Fitting a nanobody to ribosomal protein uL16c

How does a binder grip a patch where charged side chains, exposed backbone and nonpolar groups lie side by side? Polar groups give up water when buried and need partners in return, while nonpolar ones need a close fit. This is the problem posed by the large ribosomal subunit protein uL16c of Barbarea verna. Every structure and outcome here is computed, and none is measured.

Target sequence: MLSPKRTRFRKQHRGRLKGISSRGNRICFGRYALQTLEPAWITSRQIEAGRRAMTRNVRRGGKIWVRIFPDKPVTVRPAETRMGSGKGSPEYWVAVVKPGKILYEMGGVPENIARKAISIAASKMPIKTQFIISE

Starting nanobody: QVQLVESGGGLVQAEGSLRLSCLVSGDYSDNAAMGWYRQAPGKQREFVARIYALGSTDYADSVRGRFTISKDNSKKTLYLQMGSLQPEDTAVYYCRLNYNNDYWGQGTQVTVSS

Structure prediction before any mutation:
Amino acid sequence: MLSPKRTRFRKQHRGRLKGISSRGNRICFGRYALQTLEPAWITSRQIEAGRRAMTRNVRRGGKIWVRIFPDKPVTVRPAETRMGSGKGSPEYWVAVVKPGKILYEMGGVPENIARKAISIAASKMPIKTQFIISE
Amino acid sequence: QVQLVESGGGLVQAEGSLRLSCLVSGDYSDNAAMGWYRQAPGKQREFVARIYALGSTDYADSVRGRFTISKDNSKKTLYLQMGSLQPEDTAVYYCRLNYNNDYWGQGTQVTVSS
Repeated sequence: MLSPKRTRFRKQHRGRLKGISSRGNRICFGRYALQTLEPAWITSRQIEAGRRAMTRNVRRGGKIWVRIFPDKPVTVRPAETRMGSGKGSPEYWVAVVKPGKILYEMGGVPENIARKAISIAASKMPIKTQFIISE
Repeated sequence: QVQLVESGGGLVQAEGSLRLSCLVSGDYSDNAAMGWYRQAPGKQREFVARIYALGSTDYADSVRGRFTISKDNSKKTLYLQMGSLQPEDTAVYYCRLNYNNDYWGQGTQVTVSS
């Protein structure tokens, strides 16, 4: 029978102690999820892009949970040209994540649909992520 | 606000090598994944390679071991070193940047003759 020690990835867990998420690293709502493998600041636009990608690819009856919220403001002064959205000193928001953090969950769809939708959402992220299944 | 300009494409013989470059201009942050995609005539655009903000990489199975993606943040340039090229690698290659928005270049043609 498999035990917690089977997670020899515990060595990797131990080796990532500072950077490994201690909260939100387990699937809570759906059967499928997108989990981070690297630390990052994920912008609100990146989060929304992932959510939209999953929504476009989920069938009727599927549910999506967004497990992160961009609660950290980032003050960015535009370049001296103030091109585009930099006018008026706008800020953008990020979610700070550590390895192991669940970004999204999905349920109510077959695995092949979830895997496709979540892989597209993964392509919107600035860091490496993985598809995981609740068991 | 962000623009991507690919270069380095051209005609090369089978088993040859080519290095593609993608210059990123505008308001750019290293907090982004970048990648290469390609589209052969009559086919859908397909993933080739991706490099993440921290430098980890992913490759399509068809190019793993032959292509190497890299970046130089100081030069704001993404590279694709393509080796052991085959005629099936013939396509328009596109650079992609995922930062606040999803940005694409106009593409560069790679043609591999047998």

Numbering runs sequentially along each chain, not by an antibody scheme. Substitutions are always in the nanobody, whose binding loops are CDR1, CDR2 and CDR3.

What happens with glutamine in place of Asn98 and aspartate in place of Asn100? In CDR3, Asn98 hydrogen-bonds to the target's Ser123 backbone and touches its Lys124, while Asn100 rests against its Arg45.

Prediction: The modelled interaction gets stronger, and both substitutions are carried forward. Gln98 keeps the backbone bond, and Asp100 forms a salt bridge with Arg45. The nanobody's Thr57 and Tyr99 also gain contacts. Charge pairing is a plausible cause, though this mutant cannot separate the two changes.

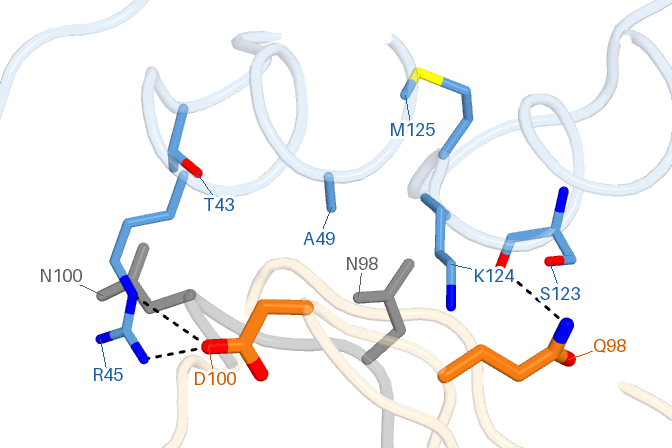
Glutamine in place of Asn98 and aspartate in place of Asn100 near target Arg45, Ser123 and Lys124, with old side chains gray, new ones orange and target residues blue. Each close-up shows one of several predicted models, with close polar atoms joined by dashes; only those that persist from model to model count as bonds in the text.

What about serine in place of both Asn31 and Asp100? Asn31, in CDR1, hydrogen-bonds with the target's Trp41 backbone and Gln46 and touches its Pro126. Asp100 pairs with target Arg45.

Prediction: This mutant comes out far behind the best design so far and cannot be placed reliably on the target. Short, uncharged serine may fail to do either residue's job.

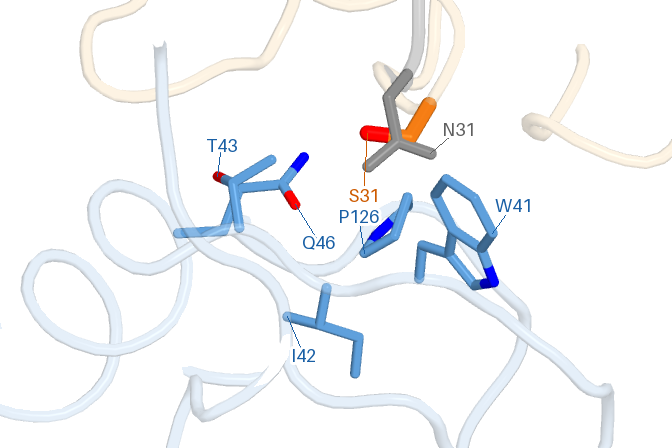
Serine in place of Asn31, near target Trp41, Gln46 and Pro126.

How does phenylalanine fare in place of Tyr99, a CDR3 residue lying against target Gln46?

Prediction: Predicted binding is essentially unchanged, and tyrosine stays. The new ring touches the target's Thr43, Arg45 and Gln46. The nanobody's Asp102 gains a salt bridge with target Lys124, while its Thr57 loses a backbone bond. The hydroxyl appears dispensable.

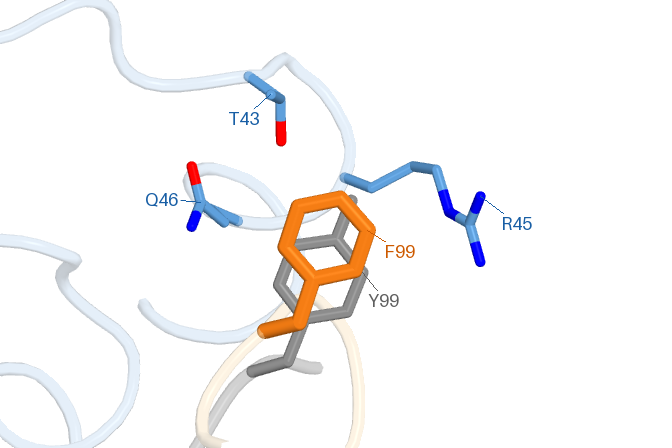
Phenylalanine in place of Tyr99, beside target Thr43, Arg45 and Gln46.

In CDR2, Tyr52 lies across the target loop of Pro126, Ile127 and Lys128. What does asparagine do in its place?

Prediction: The substitution is expected to hurt badly, and no dependable binding arrangement emerges. A small amide probably cannot cover the surface that the aromatic ring does.

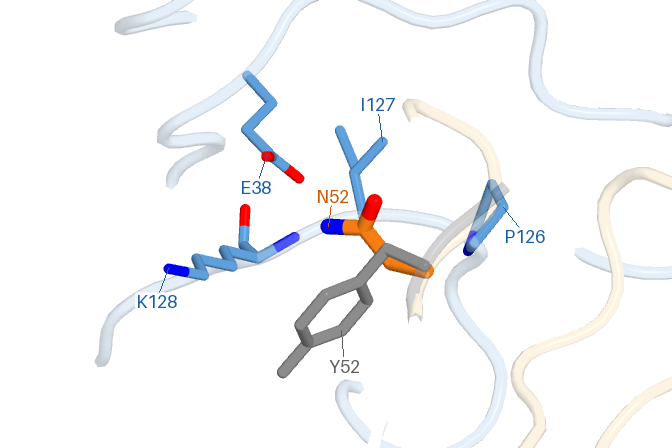
Asparagine in place of Tyr52, overlaid on the earlier complex near target Pro126, Ile127 and Lys128.

What of tyrosine in place of Asn31 with histidine in place of Tyr52? Asn31 bonds to the target's Trp41 and Gln46, and Tyr52 covers its Pro126 loop.

Prediction: The pair is computed to be highly unfavorable, leaving the nanobody's position uncertain. Tyrosine may crowd a snug polar site, and histidine offers a smaller, more polar ring. Either could be responsible.

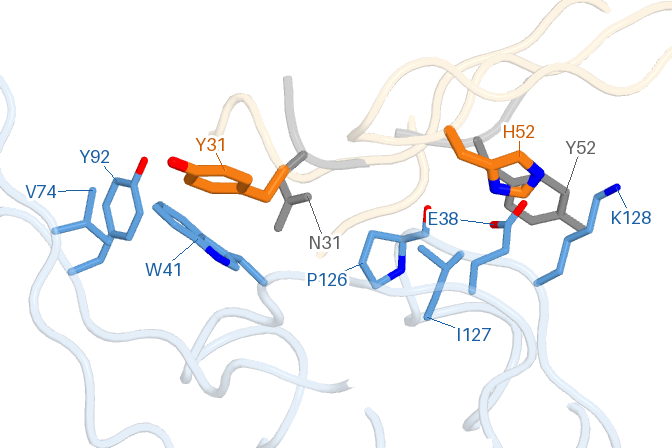
Tyrosine in place of Asn31 and histidine in place of Tyr52, near target Trp41, Pro126 and Lys128.

Asp58, in CDR2, forms a salt bridge with target Lys128. What follows from tryptophan in its place?

Prediction: Predicted binding is sharply reduced, with no trustworthy geometry to inspect. The likely costs are the lost negative charge and the added bulk.

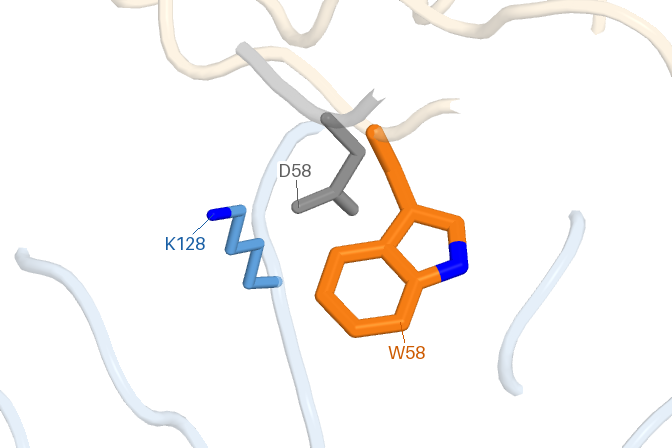
Tryptophan in place of Asp58, beside target Lys128.

How about valine in place of Thr57 and tyrosine in place of Asp58? Both old residues hold target Lys128, Thr57 through its backbone and Asp58 through its charge.

Prediction: The modelled interaction gets much weaker, and the docking is unsettled. Removing the lysine's acidic partner would explain both this mutant and the previous one, although valine may contribute.

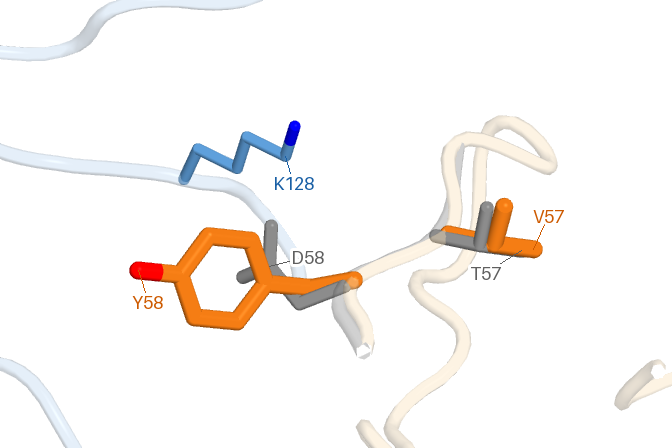
Valine in place of Thr57 and tyrosine in place of Asp58, overlaid on the earlier complex beside target Lys128.

Ser29, in CDR1, has no lasting contact with the target. What comes of phenylalanine in its place?

Prediction: Predicted binding is greatly improved, and this becomes the best design so far. Phe29 has no lasting contact either, but the nanobody's Tyr28 and Tyr99 gain hydrogen bonds to target Arg45 and Thr43 respectively, while Thr57 loses its backbone bond. The ring may help organize the loop, though no direct contact explains the gain.

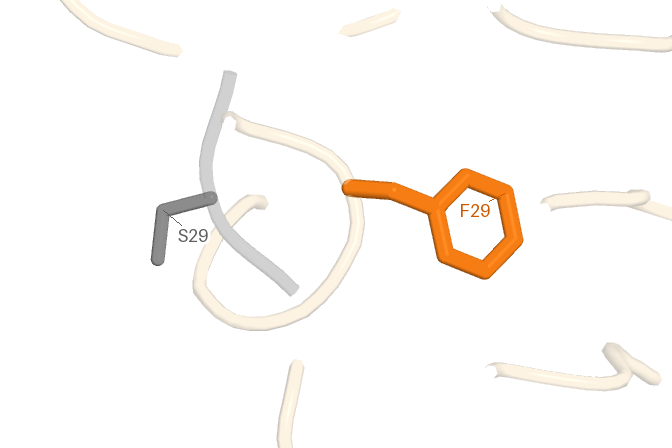
Phenylalanine in place of Ser29, with the earlier nanobody overlaid on the new complex and no target residue near enough to draw.

Tyr99 now hydrogen-bonds to target Thr43 and leans on both that residue and Gln46. What does phenylalanine in its place do here?

Prediction: The mutant comes out about level and is not kept. The ring meets target Thr43, Arg45 and Gln46 without the hydrogen bond, suggesting that the bond adds little or that wider contact offsets its loss.

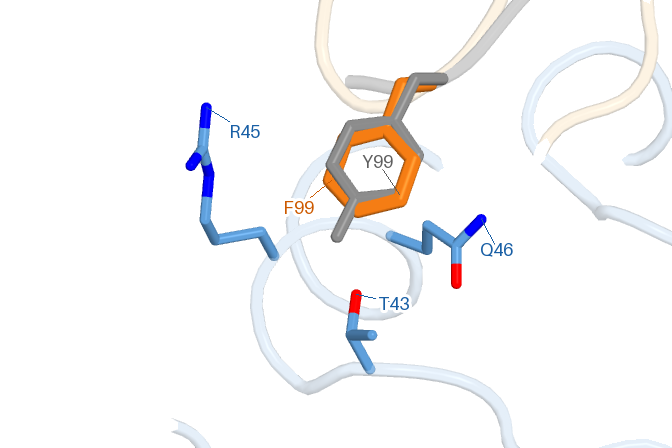
Phenylalanine in place of Tyr99, with target Thr43, Arg45 and Gln46.

And asparagine in place of Tyr99, removing the ring that lies against target Thr43 and Gln46?

Prediction: Predicted binding is about the same, so tyrosine remains. Asn99 hydrogen-bonds to Gln46, and this polar contact can apparently stand in for the ring.

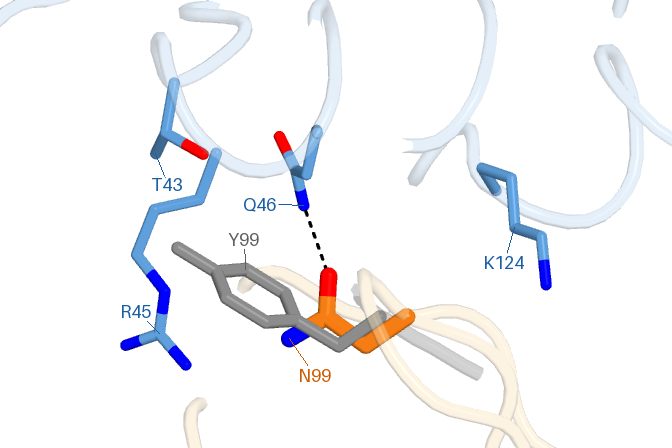
Asparagine in place of Tyr99, near target Thr43, Arg45 and Gln46.

What results from valine in place of Asn31 and tryptophan in place of Tyr52? Asn31 bonds to the target's Trp41 and Gln46, and both old residues touch its Pro126 loop.

Prediction: The mutant falls far behind in the prediction, with no credible placement. Valine's side chain cannot hydrogen-bond, and tryptophan may be too large, but their separate effects are unknown.

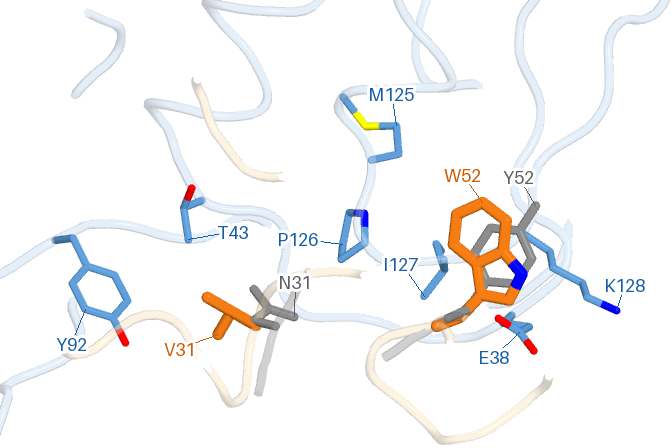
Valine in place of Asn31 and tryptophan in place of Tyr52, near target Thr43, Pro126 and Lys128.

What is the effect of tryptophan in place of Asp100, the salt-bridge partner of target Arg45?

Prediction: It is computed to be strongly unfavorable. Trp100 lies against Arg45, and the nanobody's Asp102 pairs with target Lys124, but its Tyr28 loses the bond to Arg45 and its Asn31 leaves target Pro126. Aromatic contact seems a poor replacement for charge here.

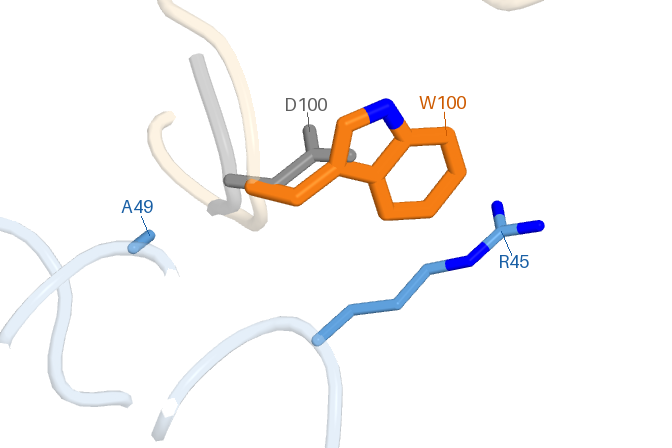
Tryptophan in place of Asp100, beside target Arg45 and Ala49.

What about alanine in place of Leu54 with tryptophan in place of Tyr99? Leu54, in CDR2, touches the target's Pro39, and Tyr99 meets its Thr43 and Gln46.

Prediction: Together they are expected to hurt a great deal. Ala54 touches target Glu38, and Trp99 still meets Thr43 and Gln46. Again Tyr28 loses its bond to target Arg45 and Asn31 its contact with target Pro126, perhaps because the nanobody shifts.

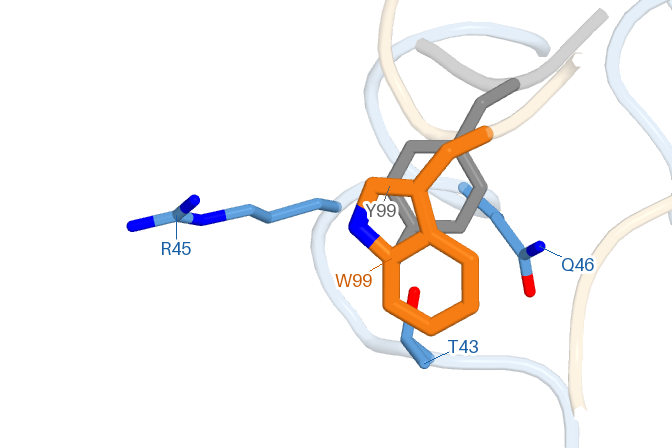
Tryptophan in place of Tyr99, near target Thr43, Arg45 and Gln46.

What does alanine in place of Leu54 do alone, shortening the side chain that touches target Pro39?

Prediction: The modelled interaction hardly changes in strength, and leucine stays. Ala54 meets target Glu38, and Asn31 again leaves target Pro126. The previous loss therefore points to bulky Trp99, alone or in combination with alanine.

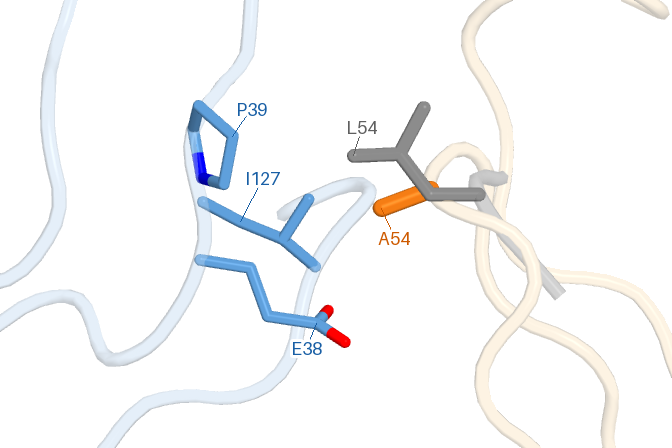
Alanine in place of Leu54, near target Glu38, Pro39 and Ile127.

How do tryptophan in place of Ser56 and methionine in place of Asp100 fare? Ser56, in CDR2, hydrogen-bonds to the target's Glu38, and Asp100 pairs with its Arg45.

Prediction: Predicted binding drops steeply, and the complex is poorly defined. Two charged target residues lose their partners to large, mostly nonpolar groups, and either change might suffice.

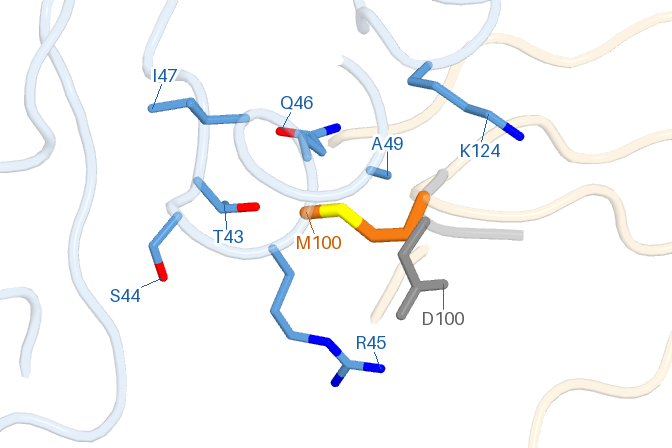
Methionine in place of Asp100, overlaid on the earlier complex near target Arg45, Gln46 and Ala49.

What if asparagine returns in place of Asp100, opposite target Arg45?

Prediction: This mutant comes out far behind. Asn100 still touches Arg45 but forms no salt bridge, and Asn31 loses contact with target Pro126. Since asparagine and aspartate have nearly the same shape, this is the clearest sign that the charge matters.

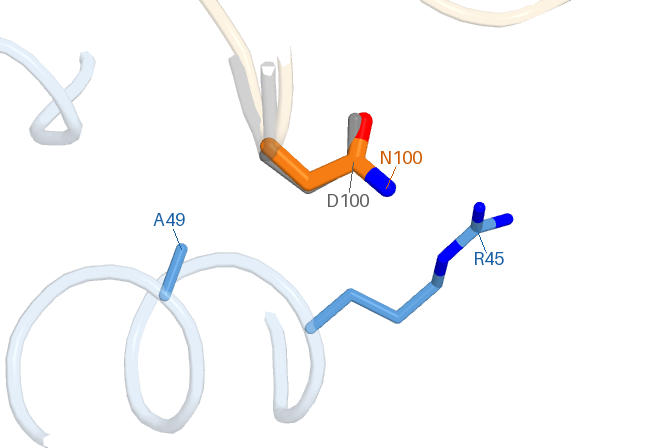
Asparagine in place of Asp100, beside target Arg45 and Ala49.

What of phenylalanine in place of Ala32 and tyrosine in place of Gln98? Ala32, in CDR1, only grazes target Pro126, while Gln98 bonds to the backbone of target Ser123.

Prediction: The pair is computed to be very unfavorable, and no convincing complex forms. There may be too little room for one ring or both.

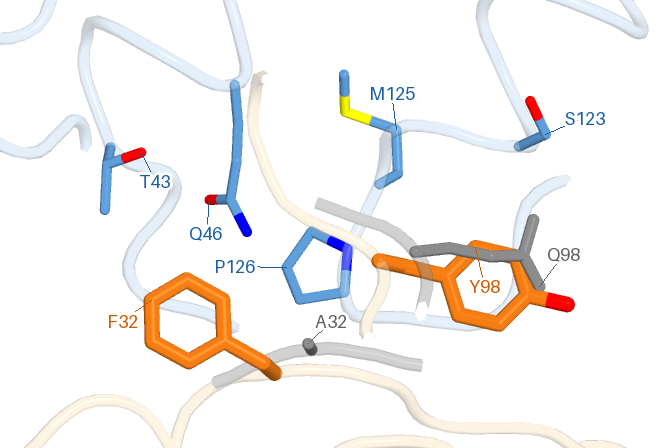
Phenylalanine in place of Ala32 and tyrosine in place of Gln98, near target Ser123, Met125 and Pro126.

What happens with isoleucine in place of Arg96 and phenylalanine in place of Tyr99? Arg96, in CDR3, makes no persistent contact, and Tyr99 meets target Thr43 and Gln46.

Prediction: Predicted binding is improved, and both substitutions are kept. Ile96 makes no persistent contact, Phe99 spans target Thr43, Arg45 and Gln46, and Thr57 regains its backbone bond to target Lys128. Phenylalanine alone makes little difference, which implicates the change at position 96. Arg96 sits near target Lys124 in the starting design, so relief of charge repulsion is a possible reason.

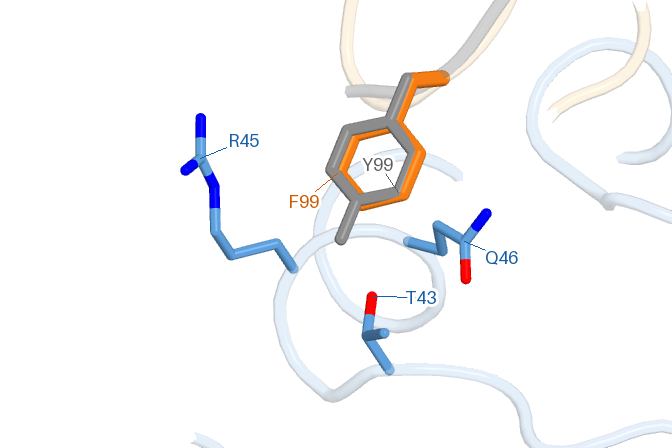
Phenylalanine in place of Tyr99 near target Thr43, Arg45 and Gln46, with the earlier nanobody overlaid on the new complex.

The best design overall carries Phe29, Ile96, Gln98, Phe99 and Asp100. It comes out far ahead of the start in the prediction, and its interface is modelled with confidence.

Final sequence: QVQLVESGGGLVQAEGSLRLSCLVSGDYFDNAAMGWYRQAPGKQREFVARIYALGSTDYADSVRGRFTISKDNSKKTLYLQMGSLQPEDTAVYYCILQFDNDYWGQGTQVTVSS

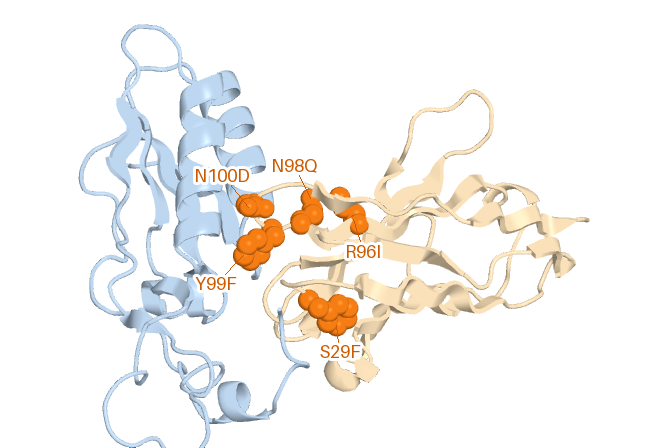
The whole final complex, with the target pale blue, the nanobody pale orange and side chains that differ from the start as orange spheres.

What, then, does this target want from a binder? The predictions favor acidic partners for its basic residues, with Asp100 facing target Arg45 and Asp58 facing target Lys128. They favor Tyr52 across the target's Pro126 loop, where the nanobody's Ala53 adds a backbone bond. The hydrogen-bonding Asn31 and Ser56 and the small Ala32 look worth keeping, though they are only ever changed alongside other residues. Just off the contact surface, phenylalanine at 29 and apparently isoleucine at 96 are expected to help.

Nanobody position 54 accepts leucine or alanine, and position 99 accepts tyrosine, phenylalanine or asparagine, though probably not tryptophan. The predictions argue against removing either acidic partner or shrinking Tyr52 and, less certainly, against large rings at positions 31, 32, 56 and 98.